Mutating a nanobody against CsiV

The target was the peptidoglycan-binding protein CsiV from Panacagrimonas, or possibly one domain of it. Its site combined helix, strand and loop residues, with a hydrophobic patch bordered by charged side chains.

Target sequence: MKSASVSRWSPCFLSLVLLLASTCAHAETWRVDLIVFRFLGGIDERGRLPQAPGLAGAIELDNASALSAAGITVLPDADFGLNDQWSKLKSSPQFKPLIRIAWTQNDPPVENGPRLHLMAGSKLKIRDEQGLGEREFQEVDGTVALHLGRFLHLDAAMIFTSPGEPAQSWMLSESRKMRSEELHHLDSPRLGLITKVSKWGPGLTSTVPAATP

Starting nanobody sequence: QVQLQESGGGLVQAGGSLRLSCAASGHTSNVPAMGWFRQAPGKEREFVGAIHILFDLTSYADSVKDRFTISRDNAKNTVYLEMNNLKPEDTAVYYCAASPHGTSAARSDPSGYYWGQGTQVTVSS

Predicted complex (target, then binder):
């Protein structure tokens, strides 16, 4: 076979020839570190009728093939970042940390990035308004997605649902323009989200320093 | 239950600097975040920047990033906005805001925030 085309071979293909069995077609890989937390204090702001998030097409964190197809690798717990923020939330009487995750993502799409399904807290059984049956809700439930058009964006669509008379839901829904290496705080009446996006690549070790003086 | 008092506004030439102060009093232990908004004549109020008291995390609108700096003095319950390299388009009434549930970076619904009276900043060309 003599159809080896040099002009079609990108630097990624040349790397494949040397040591990689996998295709190396990705130009940029990004790391996301993210914490979802809730406020424990009472706020009089009214919620909406209980809602579940739209999860069509969302990727479950235990679905390895879907994650891989989206170019996403969820990091092990030991490699999660934002240690300082996590510790402050855990020790605060005003906040409850709920979710901490980090992942890498190859070539985020221009729009509508792959949505990761995140959930926390209790499963709730809430009687519908007519009292005819019960629906199940996850206390904290929703999606996050990273995409890269002209700028990096993190899309968050998270719902907090509380039982009560009446039961209510509150949303954190935002597309935040991100700056690389900057810590961002997305805010809402019941939920908060701390996140950082950074470059990730071969030869880069994305190790967050354990402590600062 | 929280009162906010701004100070430090005034007239300044383009390229100059000003430092605004916002002193908080009352039940300040229930205020996890403070920030700044501004409103130019005939325009909507817009977010300038905020500091989350728990994290010492600041955030800024793109239009002021790298020119404005927010800091705080917990002993005085005071937040500062240091404005450098001022431009005529920075002319506005600047409002201090305090959010009982997070940073003032929430963009869709600032209801439930505490607000100061505002201080005028005028940048002459």
């Amino acid at each position: 076979m003599k159809s080896a085309s040099v002009s079609r071979w990108s630097p990624c293909f040349l790397s494949l020839v040397l040591l990689l069995a996998s295709t190396c077609a990705h130009a940029e890989t990004w790391r996301v570190d993210l914490i979802v937390f809730r406020f424990l204090g009472g706020i009089d702001e009214r919620g909406r009728l209980p809602q579940a998030p739209g999860l069509a097409g969302a990727i479950e964190l235990d679905n390895a093939s879907a994650l891989s197809a989206a170019g996403i690798t969820v990091l092990p717990d030991a490699d999660f970042g934002l240690n300082d923020q996590w510790s402050k939330l855990k020790s605060s009487p005003q906040f409850k940390p709920l979710i901490r995750i980090a992942w890498t993502q190859n070539d985020p799409p221009v729009e509508n990035g792959p949505r990761l399904h995140l959930m926390a807290g209790s499963k709730l059984k809430i009687r519908d308004e007519q009292g005819l049956g019960e629906r199940e809700f996850q206390e904290v439930d929703g999606t996050v997605a990273l995409h890269l058009g002209r700028f990096l964006h993190l899309d968050a669509a998270m719902i907090f649902t509380s039982p009560g008379e009446p039961a209510q839901s509150w949303m954190l829904s935002e597309s935040r323009k991100m700056r690389s290496e900057e810590l961002h705080h997305l805010d809402s009446p019941r939920l908060g989200l701390i996140t950082k996006v950074s470059k990730w690549g071969p030869g880069l070790t994305s190790t967050v320093p354990a402590a600062t003086p | 239950q929280v009162q906010l008092q701004e100070s430090g506004g005034g007239l300044v030439q383009a390229g100059g600097s000003l430092r605004l102060s916002c002193a908080a009093s009352g039940h300040t232990s229930n205020v996890p975040a403070m920030g700044w908004f501004r409103q130019a004549p005939g325009k909507e109020r817009e977010f300038v920047g905020a500091i989350h008291i728990l994290f010492d995390l600041t955030s800024y609108a793109d239009s002021v990033k790298d020119r404005f700096t927010i800091s705080r003095d917990n002993a005085k319950n005071t937040v500062y906005l240091e404005m450098n390299n001022l431009k005529p388009e920075d002319t506005a009434v600047y409002y201090c805001a305090a959010s009982p549930h997070g940073t003032s970076a929430a963009r869709s619904d600032p209801s439930g925030y505490y607000w100061g009276q505002g201080t005028q900043v005028t940048v002459s060309s």

All structures and binding effects described here were computed, and none was measured. Numbering is sequential along each chain and follows no antibody scheme.

In the starting model, the binder's second complementarity-determining region (CDR2) covered the patch, with His52, Leu54, Phe55 and Leu57 facing target residues that included Phe37, Leu89, Phe95, Leu183, His185 and Ile194. CDR1 made a backbone hydrogen bond to target Gln94, while CDR3 reached target Ile43, Ser188 and Pro189.

1. Changing proline 100 to serine and serine 104 to arginine in CDR3 improved predicted binding. Position 100 had no steady contact either way. Whereas Ser104 had only grazed target Asp187, Arg104 made a backbone hydrogen bond to it, formed a salt bridge with target Glu45 and packed against target Pro189. Binder Thr103 also gained contact with target Phe37 and Phe95. Neither mutation was tested alone, and both were carried forward.

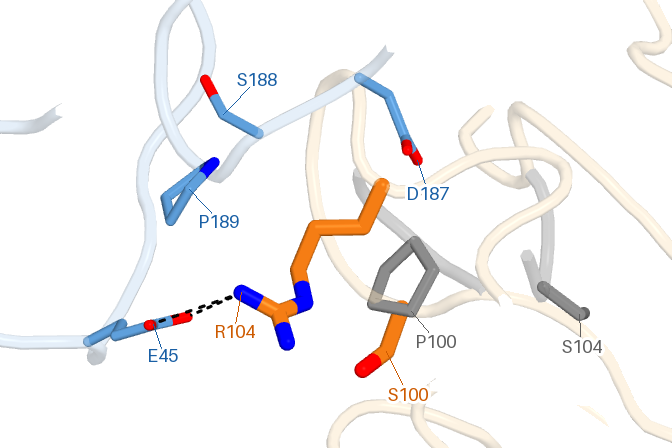
Proline 100 to serine and serine 104 to arginine near target Glu45, Asp187 and Pro189, with old side chains gray, new ones orange and target residues blue. The close-ups each come from a single predicted structure, whose polar contacts are dashed; the text goes by what most predictions agree on, which may be fewer bonds.

2. A mutant combining leucine 54 to glutamine in CDR2 with alanine 105 to arginine in CDR3 had much lower predicted affinity than the best design so far and was dropped. Leu54 had rested against target Lys88, Leu89 and Phe95, and Ala105 had made a backbone hydrogen bond to target Asp187. The mutant could not be placed reliably, so lost hydrophobic packing was only one possible cause.

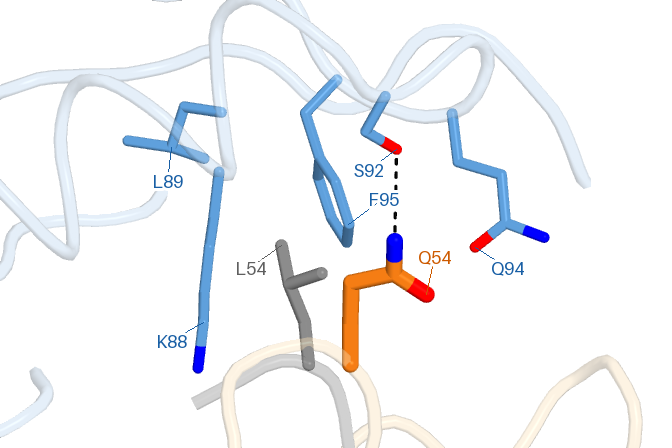
Leucine 54 to glutamine beside target Lys88, Leu89 and Phe95.

3. Histidine 52 to phenylalanine, in CDR2, was expected to enhance affinity and was kept. Histidine had touched target Phe95 and His185, and phenylalanine added target Phe37 and Ile194. The pose shifted, costing binder Phe55 and Thr103 some packing, but the less polar ring probably suited this hydrophobic surface better.

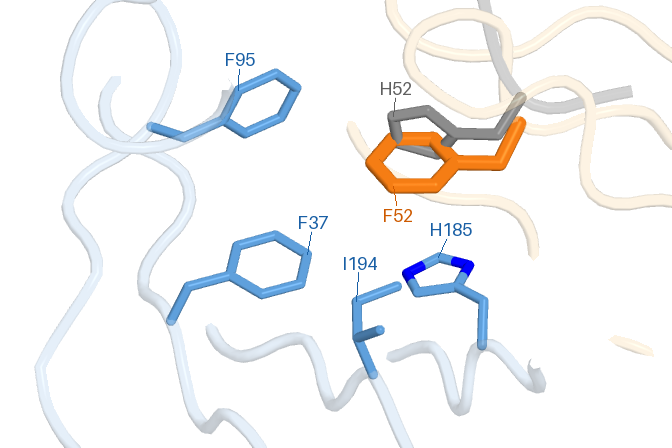
Histidine 52 to phenylalanine among target Phe37, Phe95, His185 and Ile194.

4. Proline 32 to isoleucine in CDR1, with serine 100 to glutamine and serine 111 to glycine in CDR3, left predicted binding about unchanged. Ile32 retained target Phe95 and added target Phe39 and Gln94, while binder Phe52 lost target Ile194, perhaps offsetting the gain. Both CDR3 positions had little contact before or after. The mutations were not kept.

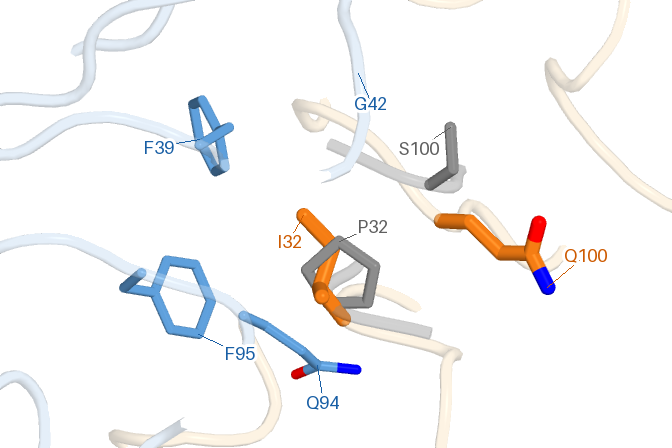
Proline 32 to isoleucine and serine 100 to glutamine, with target Phe39, Gly42, Gln94 and Phe95.

5. With valine 31 to isoleucine in CDR1 and histidine 101 to arginine in CDR3, predicted affinity was lower, and the pair was discarded. Position 31 still only brushed target Gln94. Arg101 preserved histidine's contacts with target Phe39 and Pro189 and gained salt bridges to target Asp44 and Glu45. It also approached target Arg190, whose like charge may have counteracted those gains.

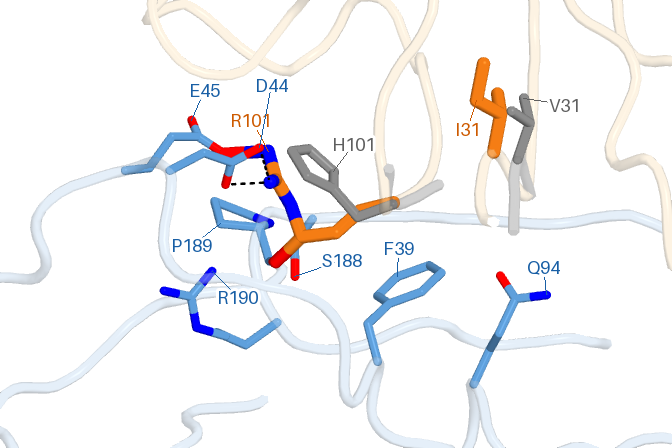
Valine 31 to isoleucine and histidine 101 to arginine, with target Asp44, Glu45, Gln94 and Arg190.

6. Arginine 107 to tyrosine, in CDR3, made no appreciable difference to predicted binding and was not adopted. Neither side chain held a steady contact with the target.

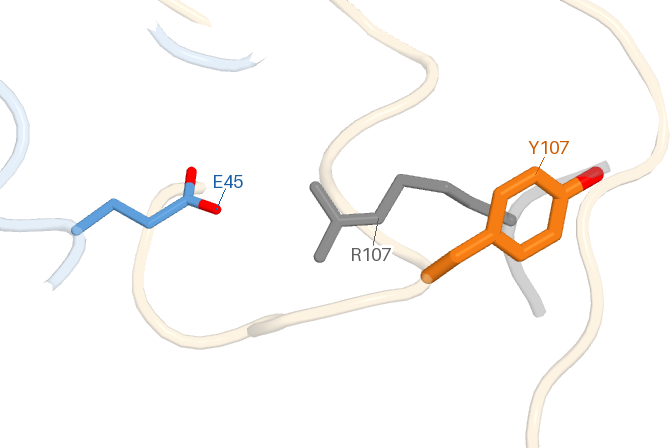
Arginine 107 to tyrosine, shown with target Glu45.

7. Phenylalanine 55 to tyrosine, in CDR2, greatly reduced predicted binding. Phe55 had packed against Gln85, Lys88 and Leu89 on the target's helix, as well as target Ile194. Tyrosine kept Ile194 and hydrogen-bonded to target His185 but lost the helix, and neighboring binder contacts rearranged. The hydroxyl was probably hard to accommodate in the original position, and phenylalanine stayed.

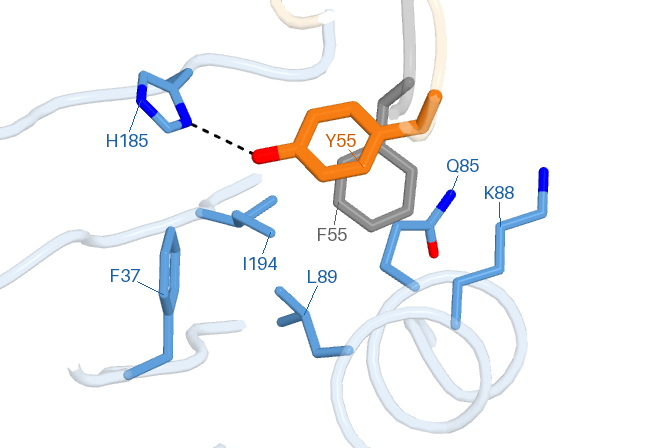
Phenylalanine 55 to tyrosine near target Gln85, Lys88, Leu89, His185 and Ile194.

8. Phenylalanine 55 to asparagine was expected to hurt severely and was rejected. No dependable pose emerged, but a small polar amide would plausibly be a poor substitute for the ring against target Leu89 and Ile194.

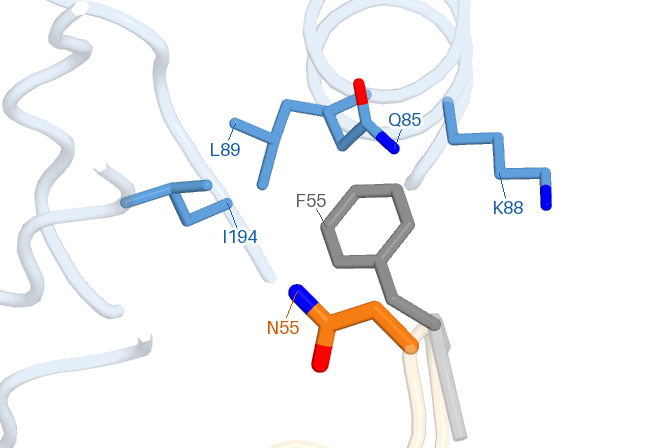
Phenylalanine 55 to asparagine near target Gln85, Lys88, Leu89 and Ile194.

9. After glycine 112 to phenylalanine in CDR3, predicted affinity was essentially the same, so glycine remained. It had skimmed target Asp44, and the added ring found no steady partner, although binder His101 gained contact with target Ile43.

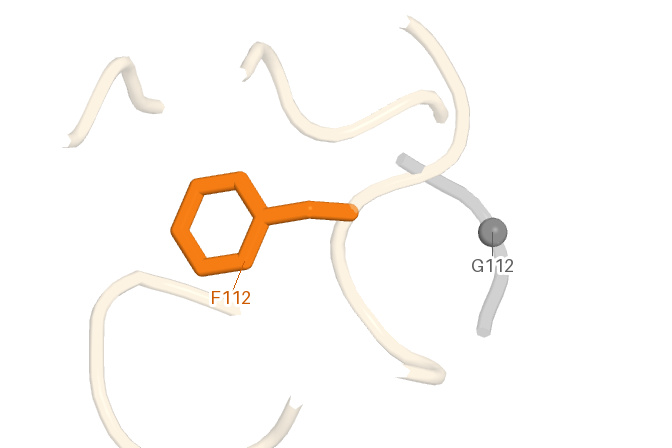
Glycine 112 to phenylalanine, with no target residue near enough to draw.

10. Asparagine 30 to threonine and valine 31 to threonine in CDR1, together with leucine 54 to asparagine in CDR2, sharply lowered predicted affinity and were dropped. The mutant's placement was uncertain. The original CDR1 residues had scarcely touched target Gln94, whereas Leu54 had sat against target Lys88, Leu89 and Phe95. As in mutant 2, a polar residue at 54 was the likeliest cause, though neither mutant isolated it.

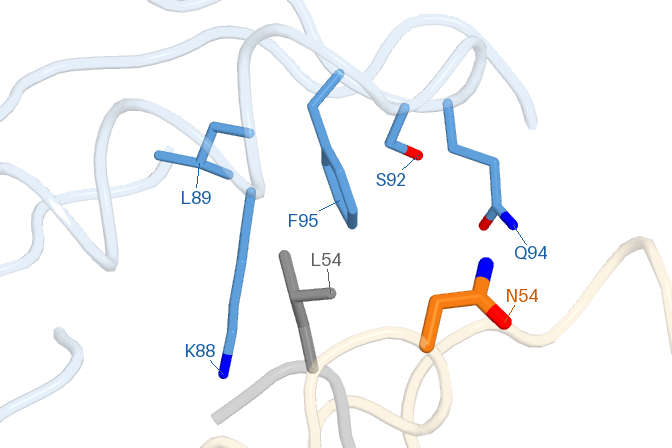
Leucine 54 to asparagine beside target Lys88, Leu89 and Phe95.

11. Pairing phenylalanine 55 to glutamate in CDR2 with arginine 104 to tyrosine in CDR3 was expected to reduce affinity. Glu55 gained a hydrogen bond to target Gln85 and a salt bridge with target Lys88 but gave up target Leu89 and Ile194. Tyr104 kept the contacts with target Asp187 and lost target Ser188. The new polar bonds apparently did not repay the lost packing, and neither mutation was retained.

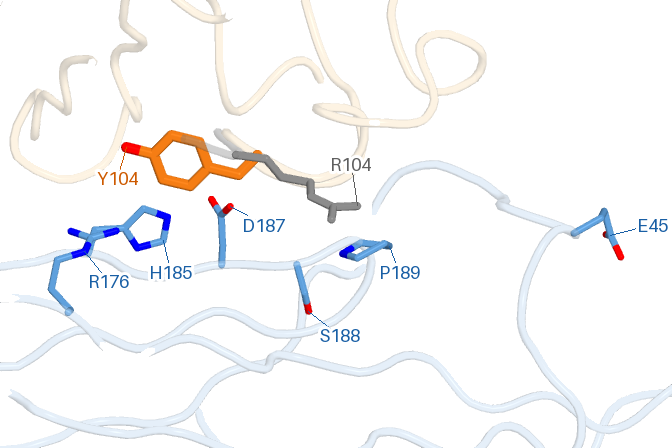
Arginine 104 to tyrosine near target Arg176, Asp187 and Ser188.

12. Glycine 102 to serine, threonine 103 to serine and arginine 104 to serine, all in CDR3, left predicted binding roughly level and were not kept. Backbone hydrogen bonding to target Asp187 passed from positions 103 and 104 to Ser102. The pose shifted, and binder framework residues Asp62 and Lys65 formed salt bridges with target Lys177 and Glu182, respectively, possibly compensating for the missing arginine.

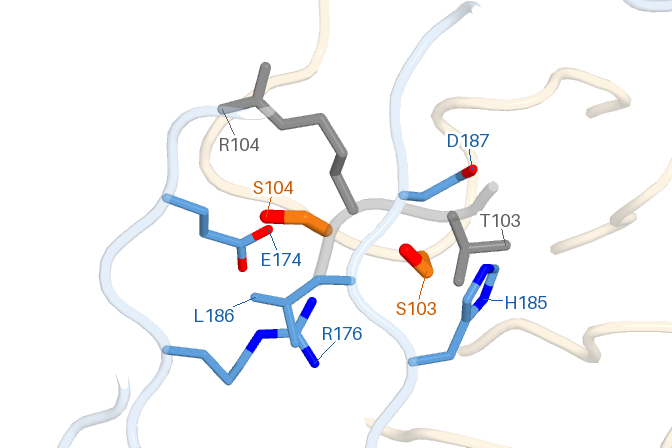
Threonine 103 to serine and arginine 104 to serine near target Glu174, Arg176 and Asp187.

13. Phenylalanine 55 to leucine and leucine 57 to isoleucine in CDR2, with threonine 103 to serine in CDR3, greatly improved predicted binding and gave the new best design so far. Leu55 kept all of phenylalanine's partners. Ile57 retained target Leu183 and His185 and added target His184 and Ile194. Ser103 lost the backbone hydrogen bond to target Asp187, while binder Lys65 gained a salt bridge with target Glu182. A closer hydrophobic fit was a plausible explanation, but no single mutation could be credited.

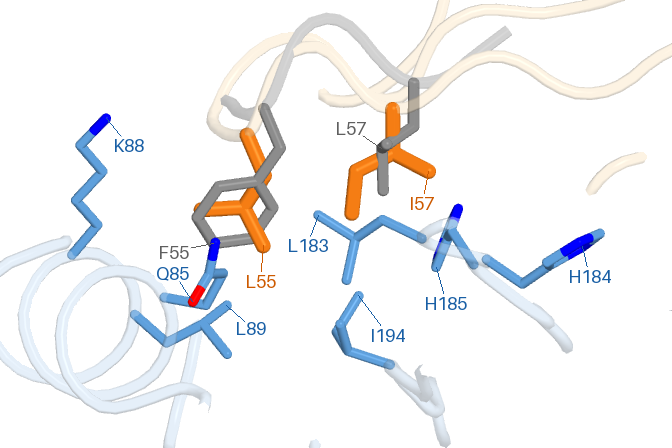
Phenylalanine 55 to leucine and leucine 57 to isoleucine, with target Leu89, Leu183, His184, His185 and Ile194.

14. Predicted affinity with phenylalanine 52 to valine and isoleucine 57 to valine, both in CDR2, was far lower, and the mutant was discarded. Val52 kept only target His185, losing Phe37, Leu89, Phe95 and Ile194. Val57 lost target His184 and Ile194, and binder Leu54 lost target Leu89. Although hydrophobic, the valines seemed too short to cover the patch.

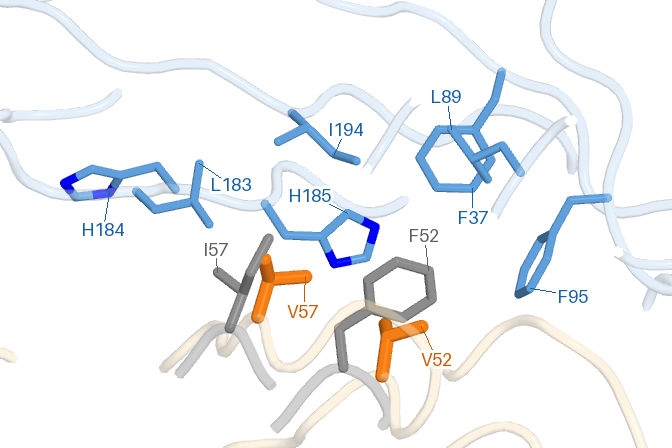
Phenylalanine 52 to valine and isoleucine 57 to valine, with target Phe37, Phe95, His185 and Ile194.

15. Isoleucine 57 to glutamine and threonine 58 to tryptophan in CDR2, plus histidine 101 to tyrosine in CDR3, were expected to hurt greatly and were dropped. Ile57 had packed against target Leu183, His184, His185 and Ile194, Thr58 had grazed target Leu183, and His101 had contacted target Phe39 and Ile43. Without a trustworthy pose, the effects of added polarity and added bulk could not be separated.

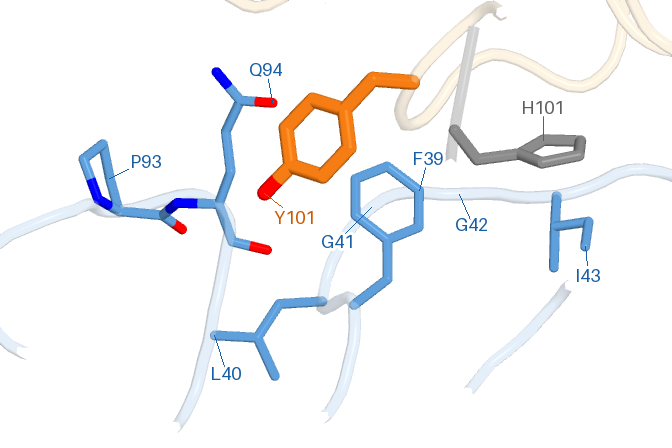
Histidine 101 to tyrosine, overlaid on the earlier pose near target Phe39 and Ile43.

Mutant 13 was the best overall, with much higher predicted affinity than the starting nanobody and a confidently modelled interface. It differed from the start at Phe52, Leu55, Ile57, Ser100, Ser103 and Arg104.

Final nanobody sequence: QVQLQESGGGLVQAGGSLRLSCAASGHTSNVPAMGWFRQAPGKEREFVGAIFILLDITSYADSVKDRFTISRDNAKNTVYLEMNNLKPEDTAVYYCAASSHGSRAARSDPSGYYWGQGTQVTVSS

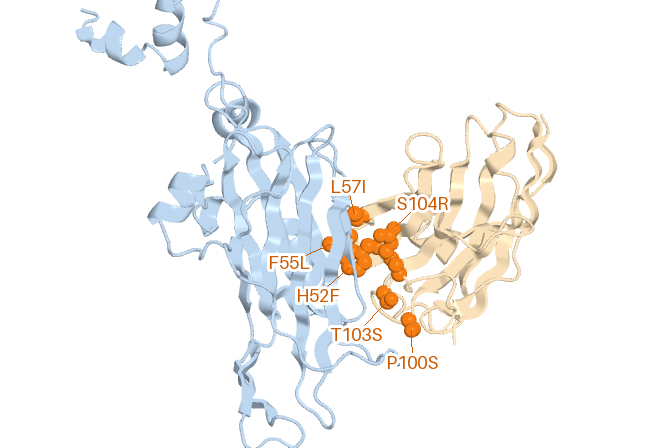
The final complex, with the target pale blue, the binder pale orange and side chains that differ from the start as orange spheres.

Against this target, the predictions favored an interface carried by a hydrophobic CDR2. That meant phenylalanine at binder position 52 against target Phe37 and Phe95, leucines at 54 and 55 against the target's helix, and isoleucine at 57 reaching target His184 and Ile194. Mutants with polar residues at 54, 55 or 57, or with valines at both 52 and 57, had lower predicted affinity. The case for avoiding polarity was clearest at 55, where mutations were tested singly.

Around this core, the favored model placed binder Ser29 and Pro32 at target Gln94 and Phe95, and binder His101 against target Phe39 and Ile43. Binder Lys65, Asp66 and Arg104 paired with target Glu182, Arg179 and Glu174, respectively. Arg104 also made a backbone hydrogen bond to target Asp187, though it appeared replaceable when its neighbors changed too. The predictions gave no reason to add aromatic rings at 107 or 112, to bring positive charge near target Arg190, or to trade core packing for a salt bridge.